Redesigning an antibody against a Fodinibius core-binding domain

The target is a core-binding (CB) domain-containing protein from Fodinibius: MAQSPLLSKMRTEIRRQQYSYFTERAYIKWVVQFVKYHNMQHPSELDEEDVLRFLIYLEENKEYSLPIQKQALCALLFLYDRILNKPLKTLSRPQVFES

The starting antibody Fv, numbered sequentially along each chain, is: VH: QVQLVQSGAEVKKPGSSVKVSCKASGGSLSDHMTSWVRQAPGQGLEWMGWIMPDFGFINYAQKFQGRVIITADESSNTAYMELNSLKSEDTAVYYCAKRGAEEVETGSYQRRVRREIWGQGTMVTVSS VL: DIVLTQTPLSLPVSLGDQASISCRSSQSQPPGGGPIYVHWYLQKPGQSPKLLIYKNSKRASGVPDRFSGSGSGTDFTLKISRVEAEDLGVYFCSQQASTTEITFGAGTKLELK

None of these binders has been made or tested, so every structure and binding effect is a prediction.

1. Is the variant with H:D54→E and H:A101→T predicted to bind more weakly or more strongly than the starting design? More weakly, the prediction says. (H: and L: mark the antibody's heavy and light chains; unprefixed residues are the target's.) In CDR-H2, H:D54 hydrogen-bonds to H42 and, through its backbone, to S4 and L6, while H:A101 rests against E45. The variant cannot be placed reliably, perhaps because a larger side chain crowds one of these sites. The start remains the parent, the design on which the next round builds.

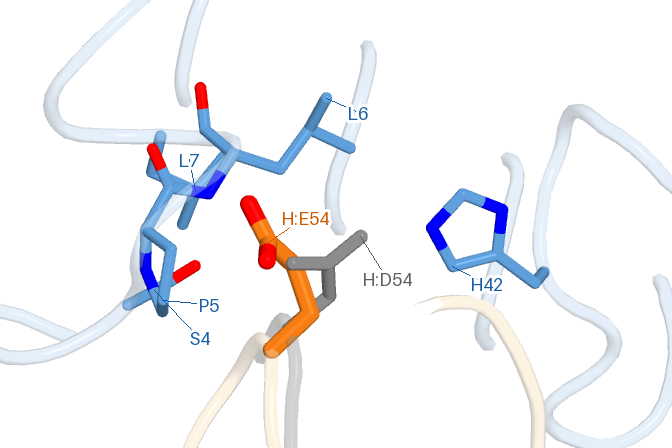
H:D54→E overlaid on the parent's pose near S4, L6 and H42, with the old side chain gray, the new one orange and target residues blue. In every panel, a dashed line is a polar contact in that particular model; the description keeps to bonds found in a majority of the models.

2. Assume H:M52→Y, H:A101→G and L:P35→D are introduced. Is binding predicted to drop? Yes, and the parent stays. H:M52 lies against M40, Q41 and H42, where a rigid ring may fit less easily than flexible methionine. Glycine also removes the methyl group that meets E45, while L:P35 only grazes Y37. With no dependable pose for the variant, the cause stays open.

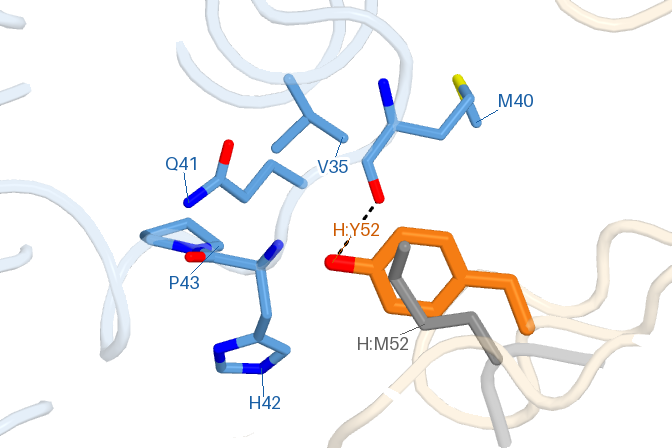
H:M52→Y beside M40, Q41 and H42.

3. By the best estimate, do H:Q110→T and L:T100→G strengthen, weaken or preserve binding? They strengthen it, by this estimate, and are carried forward. H:Q110 in CDR-H3 merely brushes the target, whereas threonine hydrogen-bonds to K89. The new glycine comes just within reach of N39 and M40. Elsewhere, H:R112 gains a hydrogen bond to the K86 backbone and L:Y37 one to H38, which may outweigh losses such as the bond between L:K55 and Q41.

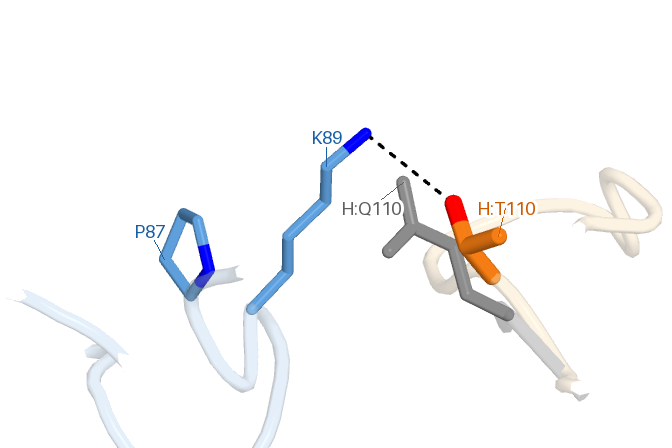
H:Q110→T with P87 and K89.

4. Does combining H:R99→G, H:R111→Q and L:S98→Q weaken or strengthen the modelled association? It strengthens it, giving a new parent. H:R99 gives up its packing against E45, H:R111 loses a salt bridge to E49, and L:Q98 touches the target only lightly. However, E45 now accepts hydrogen bonds from H:H32 and the H:G100 backbone. Removing the bulky arginine at H:99 plausibly lets these neighbours reach the carboxylate.

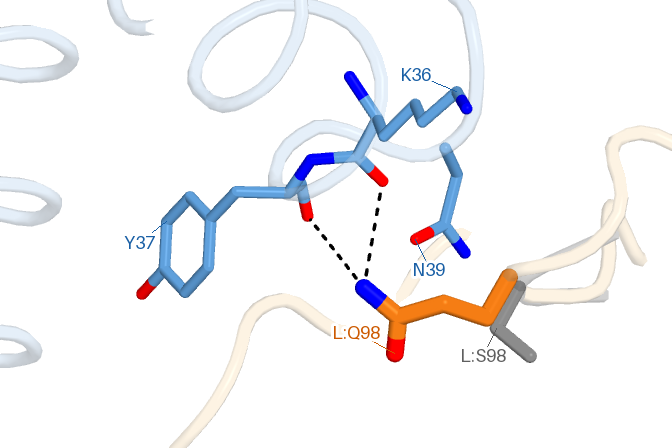
L:S98→Q near K36, Y37 and N39.

5. Would H:P53→L, H:F55→G, H:R112→F and L:Y37→V be expected to improve or spoil binding? They spoil it badly in the prediction, and are dropped. H:P53 hardly meets the target, but H:F55 fills a largely hydrophobic patch around L6, L7, V31 and V35. H:R112 hydrogen-bonds to the backbones of L46 and K86, and L:Y37 to H38. The new side chains can do none of these jobs, and no trustworthy pose emerges.

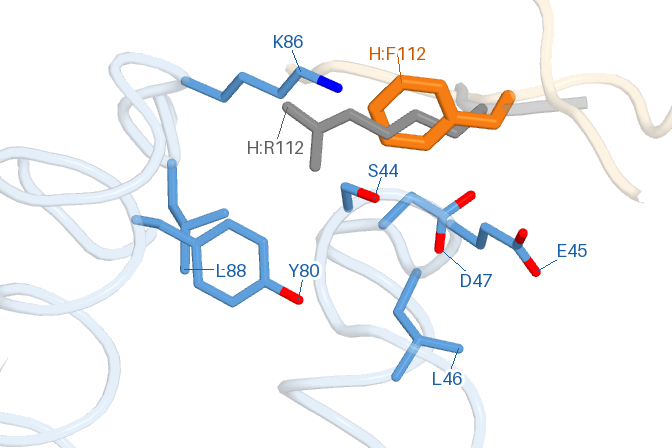
H:R112→F among E45, L46, D47 and K86.

6. Is the variant with H:D54→N, H:F55→V, H:G100→T and L:Y37→R predicted to be a stronger or weaker binder than the parent? Much weaker, as modelled, so it is discarded. Its position on the target is uncertain. Asparagine removes the charge beside H42, valine may be too short for the L6 patch, and threonine could crowd the backbone bond to E45. Arginine also displaces the ring lying against H38, N39 and Q41. Any of these could contribute.

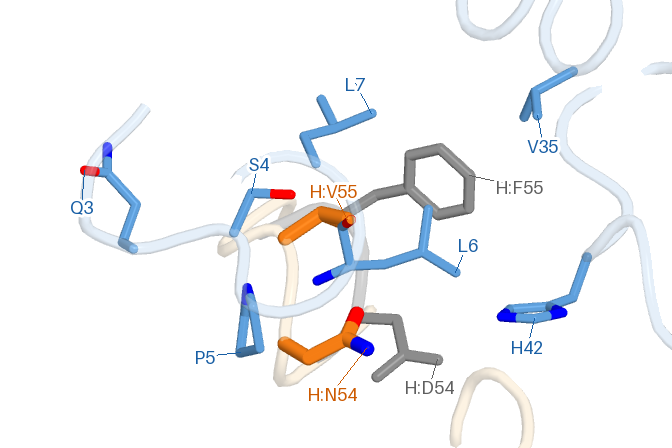
H:F55→V and H:D54→N overlaid on the parent's pose near L6, V35 and H42.

7. Would the variant with H:D31→L, H:D54→K and L:G33→E be expected to bind more weakly than the parent, or more strongly? Far more weakly, by prediction, and the parent is kept. H:D31 bonds through its backbone to H42 and S44, while L:G33 has no lasting contact. Lysine at H:54 is long and cannot accept a hydrogen bond from H42 as aspartate can. That makes it a suspect, though no reliable complex is available to check.

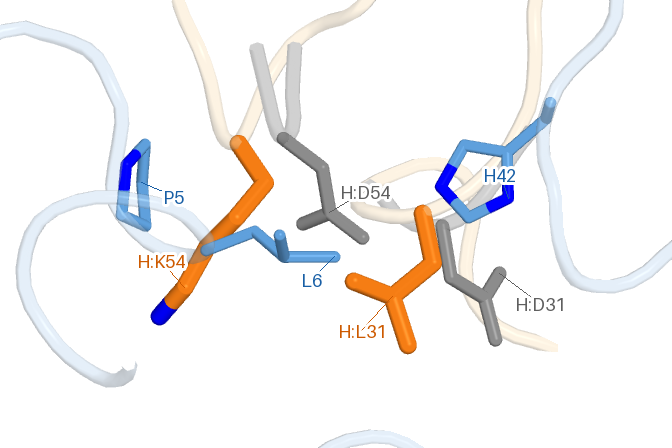
H:D54→K and H:D31→L overlaid on the parent's pose near P5, L6 and H42.

8. Suppose H:F55→L and H:G99→R go in. Does predicted binding fall? It does, so neither is kept. Leucine still meets L6, L7, V35 and H42 but misses V31 and P43. The restored arginine forms a salt bridge with E45 and a hydrogen bond to Q41. Yet E45 loses its bonds to H:H32 and H:G100, and H:D54 loses its bond to H42. An attractive salt bridge may cost more than it brings.

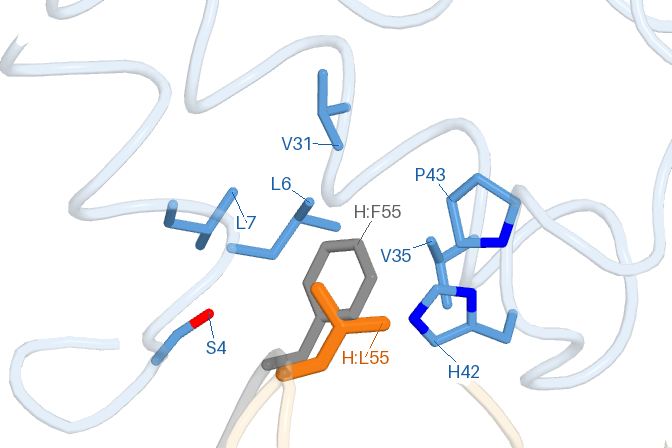
H:F55→L among L6, L7, V31, V35 and H42.

9. What is the estimate for H:F57→R, H:Y109→S, H:R114→H and L:G32→K: is binding strengthened, weakened or preserved? Greatly weakened, by this estimate, and the parent stands. H:F57 covers M40, a nonpolar neighbour that probably suits a charge poorly, and histidine may fall short of the bond H:R114 makes to Q41. The other two positions are peripheral. The variant has no convincing pose to test these ideas against.

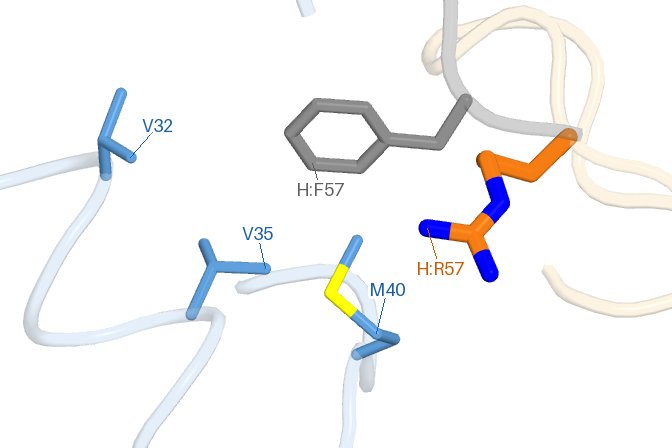
H:F57→R near V32, V35 and M40.

10. Do H:D54→L and H:R114→Y weaken or strengthen the computed association? They weaken it sharply and are set aside. Leucine cannot make aspartate's side-chain bond to H42, tyrosine replaces the arginine that reaches Q41, and the pose becomes uncertain. Glutamate, asparagine, lysine and leucine at H:54 have now all appeared in losing variants. This suggests that both aspartate's size and its charge matter, although other replacements always came along.

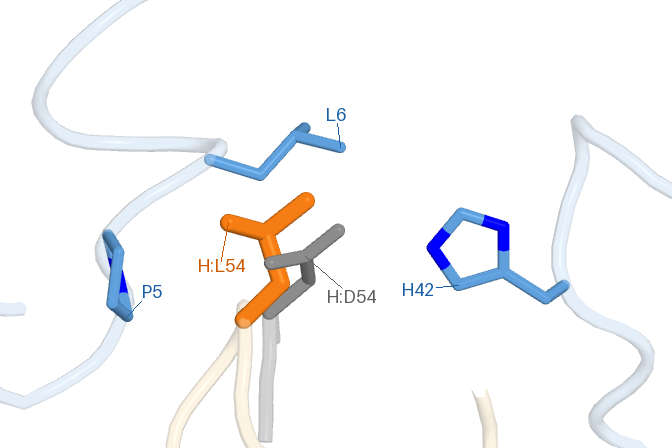
H:D54→L overlaid on the parent's pose near P5, L6 and H42.

11. Are H:G56→E, H:G100→S and L:Q96→S predicted to improve or spoil binding? They tend to spoil it, leaving the parent in place. Glutamate gains contact with P5, H:S100 keeps the backbone bond to E45, and L:S96 holds N39 but lets go of Q41. H:D54 loses its backbone bond to S4, possibly because replacing the nearby glycine strains CDR-H2. The bonds from H:R112 to K86 and from L:Y37 to H38 also disappear.

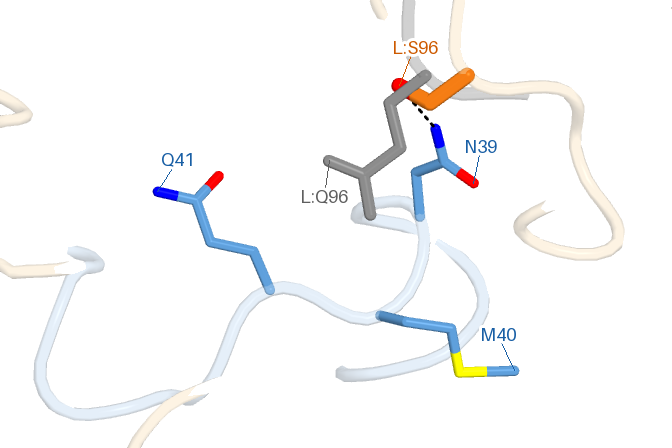
L:Q96→S beside N39, M40 and Q41.

12. Is the variant carrying H:F55→K and H:A101→F modelled as a stronger or weaker binder? Far weaker, by prediction, and it goes no further. Lysine would bring a charge into the hydrophobic L6 patch, where burying it should be costly. Phenylalanine adds a large ring where alanine just skims S44 and E45. Both are plausible problems, but the variant cannot be positioned well enough to separate them.

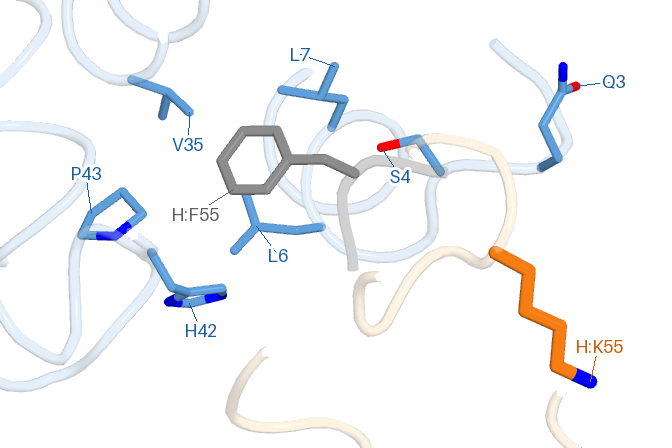
H:F55→K overlaid on the parent's pose near L6, L7, V35 and H42.

13. Would H:F55→L, H:F57→A, L:Q96→S and L:A97→G make predicted binding weaker or stronger? Much stronger, most likely, and this becomes the parent. Leucine now sits against M1, L6, M40 and H42, while alanine at H:57 largely withdraws from M40. L:S96 hydrogen-bonds to N39, and L:G97 stays marginal. H:D31 and H:D54 gain packing against H42, though some hydrogen bonds elsewhere are lost. Both H:F55→L and L:Q96→S appeared in losing rounds, so context seems to matter: removing the H:57 ring may let leucine shift toward M40.

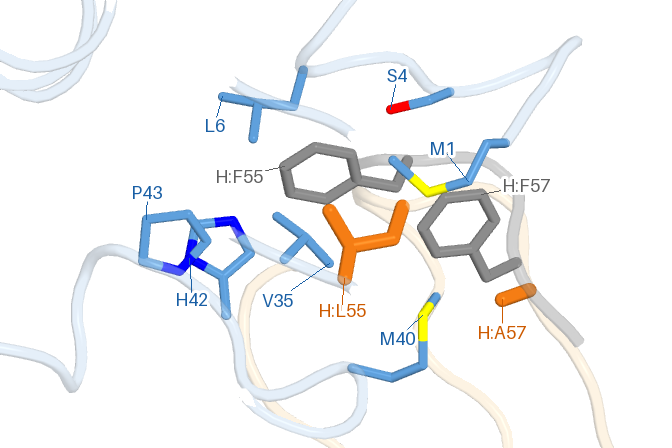
H:F55→L and H:F57→A with M1, L6, M40 and H42.

14. Assume H:D31→E and L:G33→D are introduced. Is binding predicted to drop? No, it stays about level, and the parent is retained. The longer glutamate keeps the contact with H42 and adds a hydrogen bond to S44. Aspartate settles against Y57 and N61, where glycine only grazed Y37 and R53. These extra contacts bring no clear gain, perhaps because exposed polar groups do about as well in water.

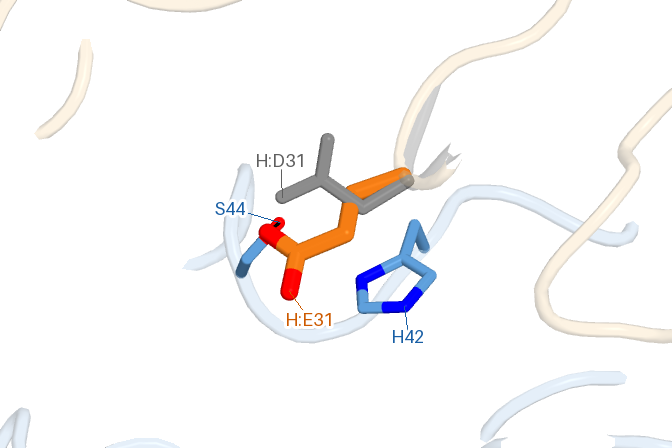
H:D31→E beside H42 and S44.

15. Do H:D31→E, H:G99→R and L:T99→G strengthen, weaken or preserve estimated binding? They weaken it greatly and are not adopted. Glutamate behaves as in round 14, and neither residue at L:99 holds the target. Arginine presses against Q41 and E45, while E45 loses its backbone bond from H:G100 and its salt bridge with H:R114. The echo of round 8 points to crowding by arginine, although an indirect effect of the light-chain glycine remains possible.

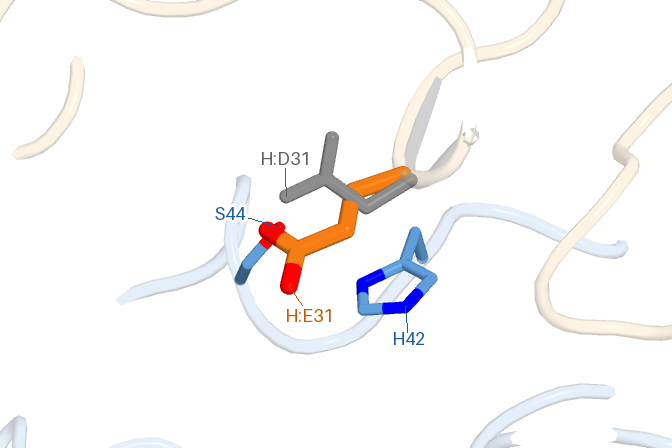
H:D31→E with the target's H42 and S44.

The best design comes from round 13, carries the replacements of rounds 3, 4 and 13, and is predicted to bind far better than the start: VH: QVQLVQSGAEVKKPGSSVKVSCKASGGSLSDHMTSWVRQAPGQGLEWMGWIMPDLGAINYAQKFQGRVIITADESSNTAYMELNSLKSEDTAVYYCAKGGAEEVETGSYTQRVRREIWGQGTMVTVSS VL: DIVLTQTPLSLPVSLGDQASISCRSSQSQPPGGGPIYVHWYLQKPGQSPKLLIYKNSKRASGVPDRFSGSGSGTDFTLKISRVEAEDLGVYFCSQSGQTGEITFGAGTKLELK

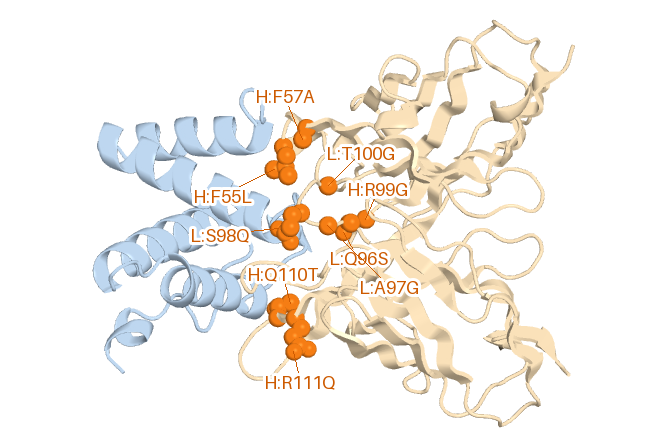
The whole final complex, with the target pale blue, the binder pale orange and side chains that differ from the start shown as orange spheres.

What does this target want from a binder? Around L6, M40 and H42, the predictions favor a short, acidic H:D54 beside a sizeable hydrophobic residue at H:55. The best arrangement pairs leucine there with a small H:A57, while H:W50 covers M40 and H:M52 meets H42.

At E45, they favor glycine at H:99, which seems to leave room for H:H32, the H:G100 backbone and H:R114. Nearby, H:R112 bonds to L46 and D47, and H:E103 pairs with K86. The light chain supplies an aromatic L:Y37 against H38 and N39, a small polar L:S96 for N39, and a positive L:K55 for Q41 and D50.

The predictions argue against replacing H:D54, placing a tiny or charged residue at H:55, restoring arginine at H:99, or enlarging H:A101. Since every round combines replacements, these preferences are inferences, and each is best judged together with its neighbours.